# A nanobody against an LprI-domain protein

The target, a lysozyme inhibitor LprI N-terminal domain-containing protein from Methylobacteriaceae: MRYRRSLAALLLALPSAAPAAEGTCARDLLVAQSSQRVAIDRLEALGDNEADRCRGWRQHVDTMRRAATVYGRCLTGQERAERLAQVQGSEREFGELLRTRCRGK

The starting nanobody: QVQLVESGGGLVQAGGSLRLSCAASGSISIIKIMGWYRQAPGKERELVAAIKPFDGTTYYADSVKGRFTISRDNAKNTVYLQMNSLKPEDTAVYYCAAKLFTDNKLYWGQGTQVTVSS

Folding the sequences together gives this model.
Amino acid sequence: MRYRRSLAALLLALPSAAPAAEGTCARDLLVAQSSQRVAIDRLEALGDNEADRCRGWRQHVDTMRRAATVYGRCLTGQERAERLAQVQGSEREFGELLRTRCRGK
Amino acid sequence: QVQLVESGGGLVQAGGSLRLSCAASGSISIIKIMGWYRQAPGKERELVAAIKPFDGTTYYADSVKGRFTISRDNAKNTVYLQMNSLKPEDTAVYYCAAKLFTDNKLYWGQGTQVTVSS
């Protein structure tokens, strides 16, 4: 007669749900990285037509800006600094080209 | 426009090593692809190695695979060619070259002599 134990109730301690932003960031990071690759391919495909170049450079700046928003929100530490430097640097350089070579185009 | 300045050429014995450097004026972010050509006396200029600064993708001529390594330092706007196991056939003027996103033109450095003695 050794084993009469009633365990009353186990309280299930549910862990806090992971923030929805983390799940969103996984997808958003993949999209940002893929969009960045596509943007480079688009630049490589531009020909000599100046209006087409200006449209392509504008698209590139927009893509780099959107990528910067994702990297700034979703990354941390050294990786965040490196990714931001890359896309913000590219945004800045092509933005200058738009201002100097694409006025009114 | 971009200016390219090579350095690191010289005289070396067969089996030796040299490291070439190419510094680009301005920002490397407008460079689509950057690399090295070489021209031996009486021969046409040929591509040796190239790198895309954006993602580090590389290309090598078959004659240098396994012996030469191209690399980049984007912070210094510089590309390097490490040349190991050098052969007399590698003797040439080595030219740095870059193609830009902005005008799709190929820009050239002044060249650096590499001489590999037997």
């Amino acid at each position: 007669m050794r084993y009469r134990r009633s365990l009353a109730a186990l309280l299930l301690a549910l862990p806090s749900a992971a923030p929805a932003a983390e799940g969103t960031c996984a997808r958003d990071l993949l999209v940002a990285q893929s969009s960045q690759r596509v943007a480079i391919d688009r630049l490589e495909a531009l020909g000599d037509n100046e209006a087409d170049r200006c449209r392509g450079w504008r698209q590139h700046v927009d893509t780099m800006r959107r990528a910067a928003t994702v990297y700034g929100r979703c990354l941390t530490g050294q990786e965040r600094a490196e990714r931001l430097a890359q896309v913000q640097g590219s945004e800045r350089e092509f933005g200058e080209l738009l201002r100097t070579r694409c006025r009114g185009k | 426009q971009v200016q390219l300045v090579e350095s690191g050429g010289g005289l070396v014995q067969a089996g030796g090593s040299l490291r070439l450097s190419c510094a680009a004026s301005g920002s490397i972010s407008i460079i689509k692809i950057m690399g090295w050509y070489r021209q031996a006396p009486g021969k046409e200029r040929e591509l040796v190695a190239a790198i895309k600064p954006f993602d580090g993708t590389t290309y090598y001529a078959d004659s240098v695979k396994g012996r030469f390594t191209i690399s980049r330092d984007n912070a210094k706007n510089t590309v390097y060619l490490q040349m190991n196991s050098l052969k007399p056939e590698d003797t040439a003027v080595y030219y740095c070259a870059a193609k830009l996103f902005t005008d799709n033109k190929l820009y050239w450095g002044q060249g650096t002599q590499v001489t590999v003695s037997s």

The site is largely helical. At the outset, the binder's CDR1 loop meets target Glu93, and CDR2 faces target Gln36, Arg37, Ile40 and Glu44. CDR3 reaches target Leu43, Glu44, Arg53, Trp57, Phe94 and Leu97. Numbering is sequential along each chain, without an antibody scheme.

Nothing here is measured: every structure and effect is computed. Each step changes the binder and is judged against the template, the best design up to that point.

## CDR2 and the middle of CDR3

Step 1. What does K52Q do in CDR2?

Prediction: Binding is weaker. Binder Lys52 forms a salt bridge with target Glu44, which neutral glutamine cannot reproduce. The variant has no reliable placement, suggesting that the charge helps anchor the loop.

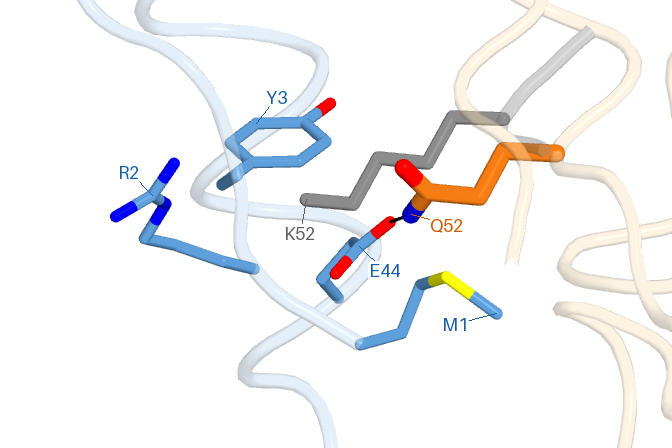
K52Q with target Glu44, Met1, Arg2 and Tyr3; close-ups show the old side chain gray, the new one orange and target residues blue. In every panel, a dashed line is a polar contact in that particular model; the text counts only contacts that most of the models share.

Step 2. How do F54L in CDR2 and N104S in CDR3 fare together?

Prediction: Binding hardly moves. Leu54 keeps phenylalanine's contact with target Ile40, loses Gln36 and gains a backbone hydrogen bond to Gln86. Ser104 trades a glancing contact with target Leu46 for a hydrogen bond to Asp48. Binder Lys52 settles against target Glu44, but binder Asp55 also approaches that like charge, so gains and losses may cancel.

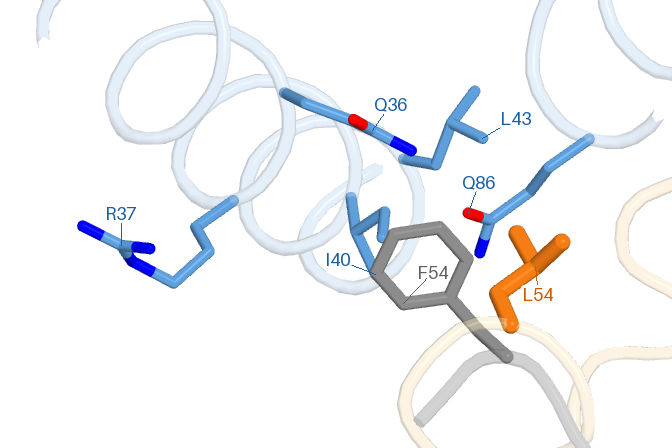
F54L with target Gln36, Ile40 and Gln86.

Step 3. What follows from F101L and T102D in CDR3?

Prediction: The pair weakens binding. Binder Phe101 lies against target Leu43, Glu44 and Phe94, while binder Thr102 contacts Trp57 and Leu97 and hydrogen-bonds to Arg53 through the backbone. The variant's position is uncertain. Losing the ring or putting a charge near hydrophobic residues could be responsible.

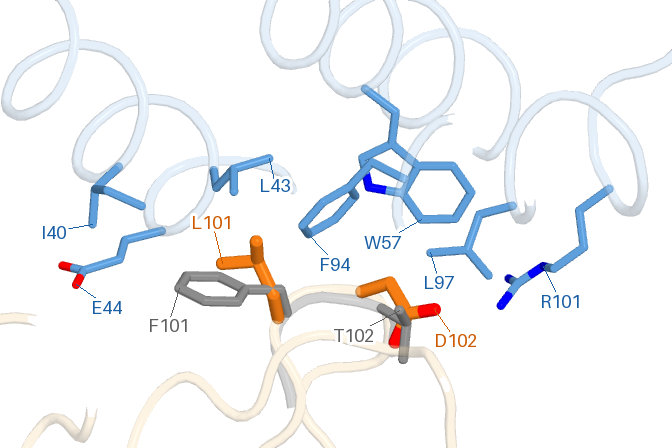
F101L and T102D laid onto the earlier design's pose, with target Leu43, Trp57, Phe94 and Leu97.

Step 4. What about F54S?

Prediction: Weaker binding results, with no dependable pose. Small, polar serine probably cannot cover target Ile40 as phenylalanine and leucine do.

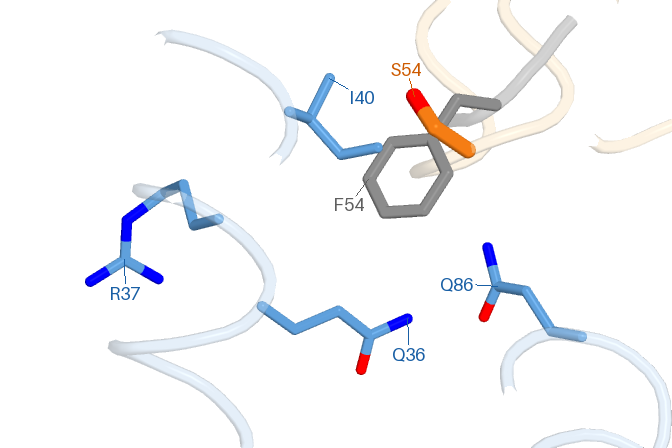
F54S with target Gln36 and Ile40.

Step 5. How does K52R compare?

Prediction: Binding is about the same. Arginine preserves the salt bridge to target Glu44, though it nears the positive target Arg37. Binder Phe101 gains target Ile40, and binder Thr102 loses Trp57. Taken with step 1, this suggests that positive charge is what position 52 needs.

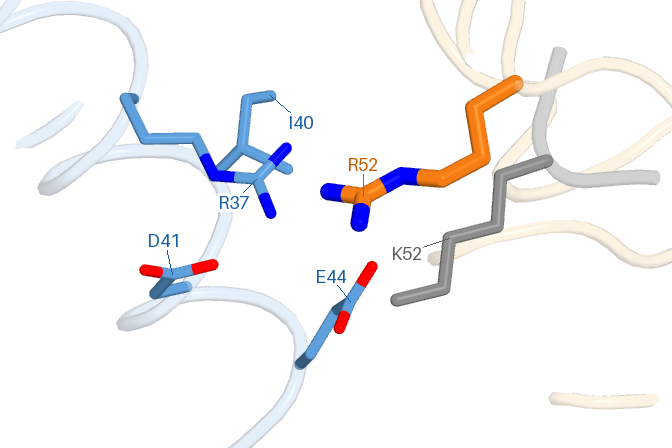
K52R with target Arg37 and Glu44.

## CDR3 and the edge of CDR1

Step 6. What is the effect of N104G?

Prediction: There is little difference in binding. Binder Asn104 only grazes target Leu46, so glycine gives up little. CDR1 gains hydrogen bonds to target Glu93 and Ser90, while binder Thr102 loses its bond to Arg53.

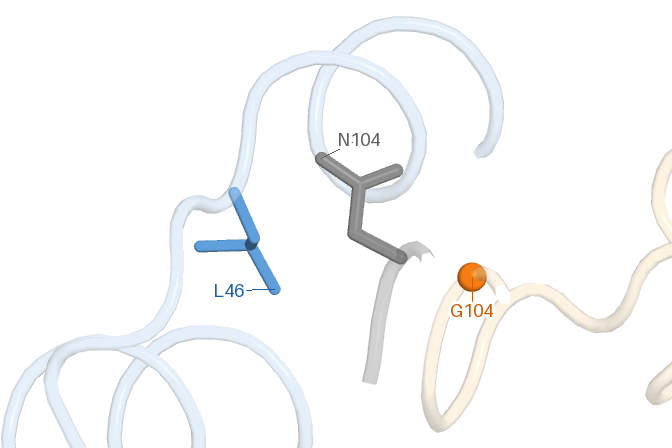
N104G with target Leu46.

Step 7. Where does T102V lead?

Prediction: Binding stays level. Valine, similar in shape to threonine, keeps the contacts with target Arg53, Trp57 and Leu97 and adds Phe94. Binder Phe101 also reaches target Ile40, yet the extra hydrophobic contact brings no evident benefit.

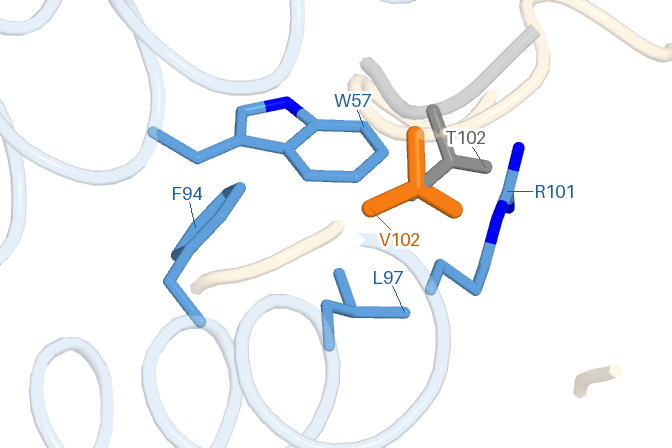
T102V with target Trp57, Phe94 and Leu97.

Step 8. And T102S?

Prediction: Binding is stronger. Serine stays against target Leu97 but leaves Trp57, and the backbone hydrogen bond switches from target Arg53 to Arg101. Dropping threonine's methyl group may let the loop sit more comfortably. T102S enters the template.

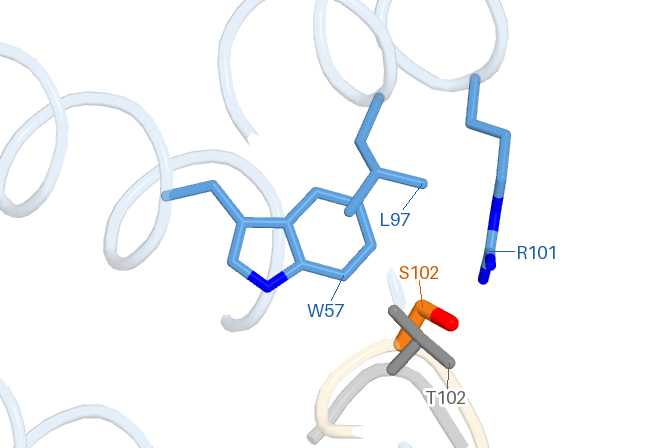
T102S with target Trp57, Leu97 and Arg101.

Step 9. What happens with S27T in CDR1 plus S102D?

Prediction: This combination binds more weakly. Binder Ser27 touches and hydrogen-bonds to target Glu93, whereas Thr27 makes no lasting contact. Asp102 retains serine's contacts with target Leu97 and Arg101. Binder Ser29 also loses target Ser90, and binder Phe54 loses Gln36. The losses point toward CDR1, but neither change is tested alone.

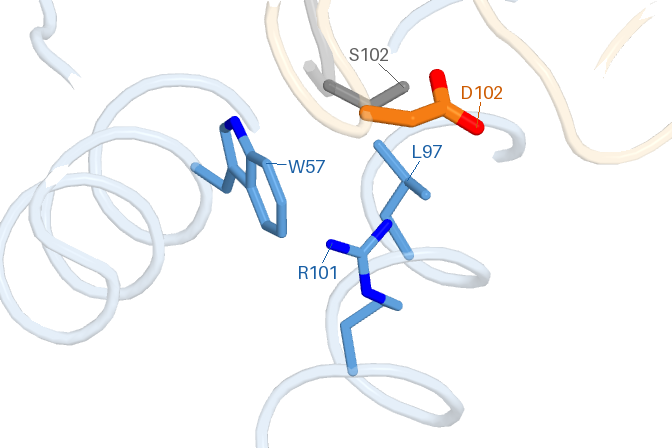
S102D with target Trp57, Leu97 and Arg101.

Step 10. How does the binder respond to G26E in CDR1 with F101Q?

Prediction: Binding is far weaker, and the pose cannot be trusted. Binder Gly26 skims target Glu93, so glutamate there risks repulsion. Glutamine at 101 replaces the ring lying against target Leu43 and Phe94 with a polar group. Either could contribute.

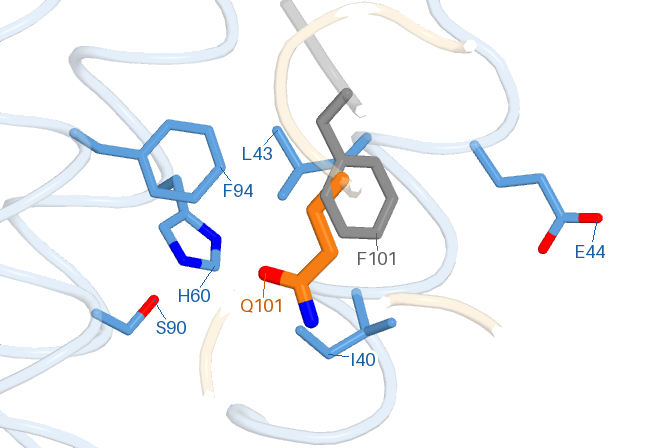
F101Q with target Leu43, Glu44 and Phe94.

## Across the three loops

Step 11. What do F54L and D55K do in CDR2?

Prediction: Together they strengthen binding. Leu54 keeps only target Ile40, giving up phenylalanine's contacts with Gln36, Arg37 and Gln86. Binder Asp55, initially paired with target Arg37, has no persistent partner in this template. Lys55 lies along target Ile40 and Glu44 and forms a salt bridge with Asp41, while binder Lys52 moves against Glu44. Positive charge plausibly suits this acidic patch, although D55K is never isolated. Both changes are kept.

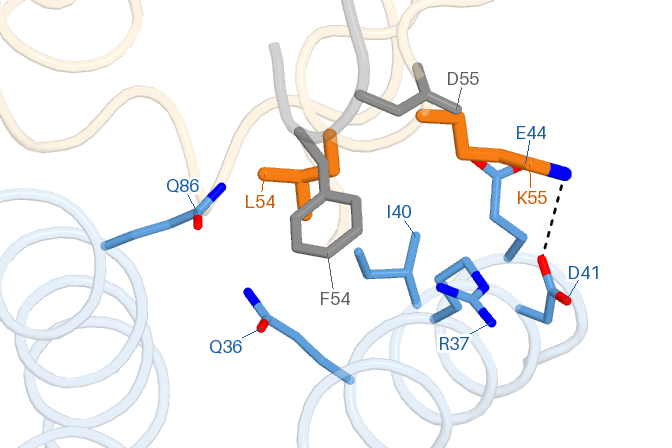
F54L and D55K with target Ile40, Asp41 and Glu44.

Step 12. What comes of I28V in CDR1?

Prediction: Stronger binding follows. Binder Ile28 has no stable target contact, but Val28 makes a backbone hydrogen bond to target Glu93. Binder Ser29 gains one too and rests against Glu93, as Ser27 eases away; binder Lys32 meets target Glu44. The shorter side chain may let the backbone approach more closely. I28V joins the template.

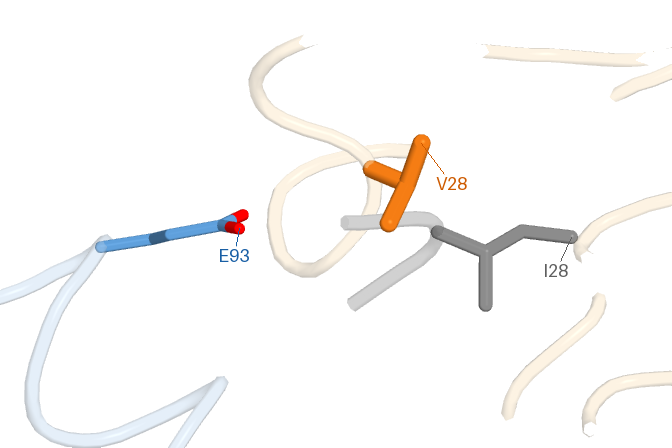
I28V with target Glu93.

Step 13. What if CDR3 takes F101E and D103W?

Prediction: Binding becomes much weaker, with no convincing pose. Glutamate would bring a charge to target Leu43 and Phe94, beside the already negative Glu44. Tryptophan adds bulk where binder Asp103 just brushes target Arg53. Their shares cannot be separated.

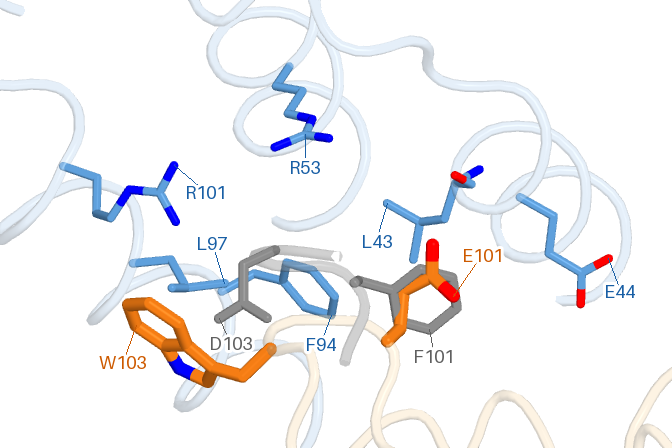
F101E and D103W with target Leu43, Glu44, Arg53 and Phe94.

Step 14. How do S29H and I30M play out in CDR1?

Prediction: The binder holds more strongly. His29 loses serine's side-chain hydrogen bond to target Glu93 but keeps the backbone one, and extends the contact from Ser90 and Glu93 to Gln86 and Gly89. Met30 covers target Glu93, Phe94 and Leu97 as isoleucine does, adding a backbone bond to Glu93. Target Glu44 gains a salt bridge with binder Lys55 but loses close packing with Lys32, Lys55 and Phe101. Broader coverage and backbone bonding may explain the gain, and both changes stay.

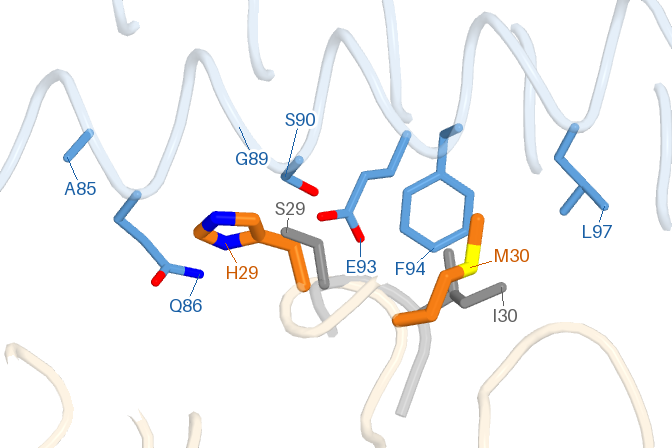
S29H and I30M with target Gln86, Gly89, Ser90, Glu93, Phe94 and Leu97.

Step 15. What does G26Y do?

Prediction: It weakens binding. Glycine's faint contact with target Glu93 disappears, and tyrosine finds no regular partner. Binder residues 28 to 30 lose their backbone bonds to Glu93, although Ser27 regains contact with it and Lys32 engages target Glu44. Glycine may permit a loop shape that tyrosine disfavors.

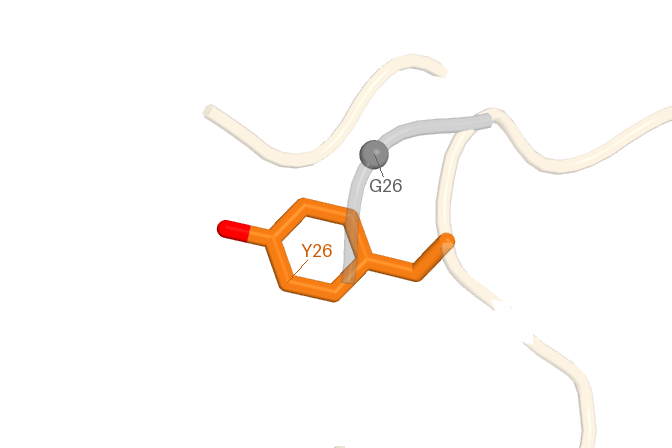
G26Y, with the old binder laid onto the new pose and no target residue near enough to draw.

## CDR3 and its CDR2 neighbor

Step 16. How does S102K fare?

Prediction: Binding is essentially unchanged. Lysine keeps serine's contact with target Leu97 and the backbone bond to Arg101. Small size is therefore apparently not essential here.

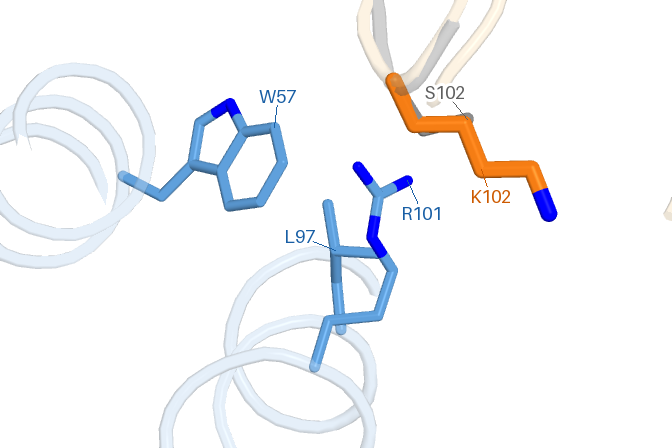
S102K with target Trp57, Leu97 and Arg101.

Step 17. What results from K52Y with F101P?

Prediction: Binding is far weaker. Tyr52 loses lysine's salt bridge and scarcely reaches target Glu44. Pro101 keeps target Phe94 but, unlike phenylalanine, misses Leu43. Binder Met30 also loses target Leu97. Binder Lys32 and Lys55 close in on Glu44, apparently without compensating, and the damage cannot be assigned to one change.

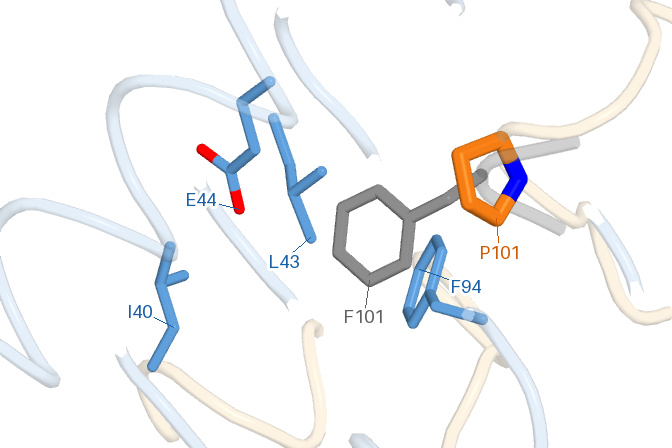
F101P with target Leu43, Glu44 and Phe94.

Step 18. What about S102L?

Prediction: Leucine makes binding weaker. It keeps target Leu97, regains Trp57 and returns the backbone bond from Arg101 to Arg53, as seen with threonine and valine. Close packing on target Glu44 passes from binder Lys52 to Phe101. Branched side chains seem to draw the loop into a less favorable arrangement.

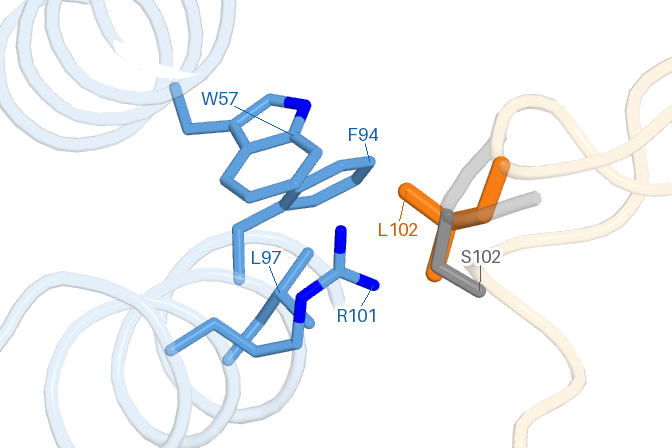
S102L with target Trp57, Leu97 and Arg101.

Step 19. What is the effect of D103E?

Prediction: Binding remains much as it is. Binder Asp103 has no consistent contact in this template, and the longer glutamate only grazes target Arg53, forming no salt bridge.

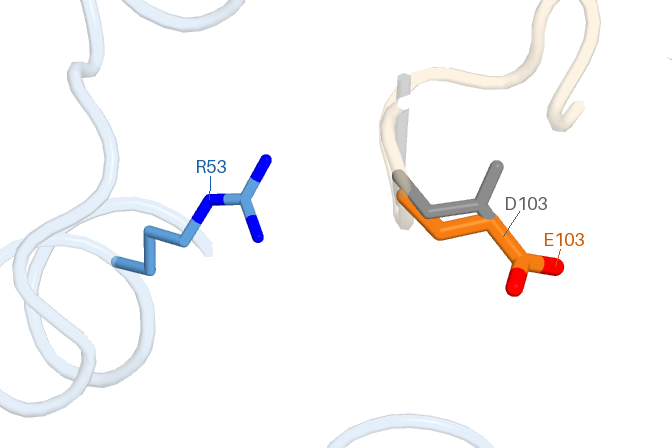
D103E with target Arg53.

## The whole interface

The best design comes from step 14 and carries I28V, S29H, I30M, F54L, D55K and T102S. Its predicted binding is far stronger than the starting nanobody's, and its interface is modelled with confidence.

Its sequence: QVQLVESGGGLVQAGGSLRLSCAASGSVHMIKIMGWYRQAPGKERELVAAIKPLKGTTYYADSVKGRFTISRDNAKNTVYLQMNSLKPEDTAVYYCAAKLFSDNKLYWGQGTQVTVSS

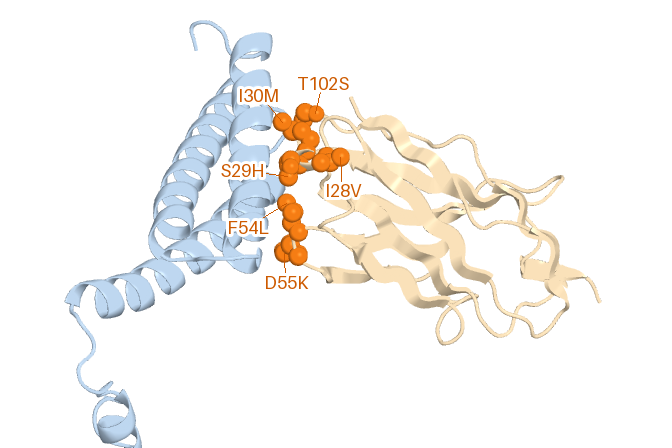
The final complex, with the target pale blue, the binder pale orange and side chains that differ from the start as orange spheres.

In CDR1, the predictions favor a backbone that hydrogen-bonds to target Glu93 through binder positions 28 to 30. Valine suits 28, and histidine at 29 with methionine at 30 covers the helix from target Gln86 to Leu97. Glycine is preferred at 26.

In CDR2, they favor lysine or arginine at 52 for target Glu44, and a hydrophobic residue at 54 over Ile40. Lysine at 55, accompanied by Leu54, meets target Asp41 and Glu44.

In CDR3, they favor phenylalanine at 101 against target Leu43 and Phe94. Every replacement fares worse, though always alongside another change. Serine or lysine suits 102, touching target Leu97 with a backbone bond to Arg101, while positions 103 and 104 appear to contribute little.

The predictions argue against removing the charge at 52, placing serine at 54 or tyrosine at 26, and using branched side chains at 102 to reach target Trp57.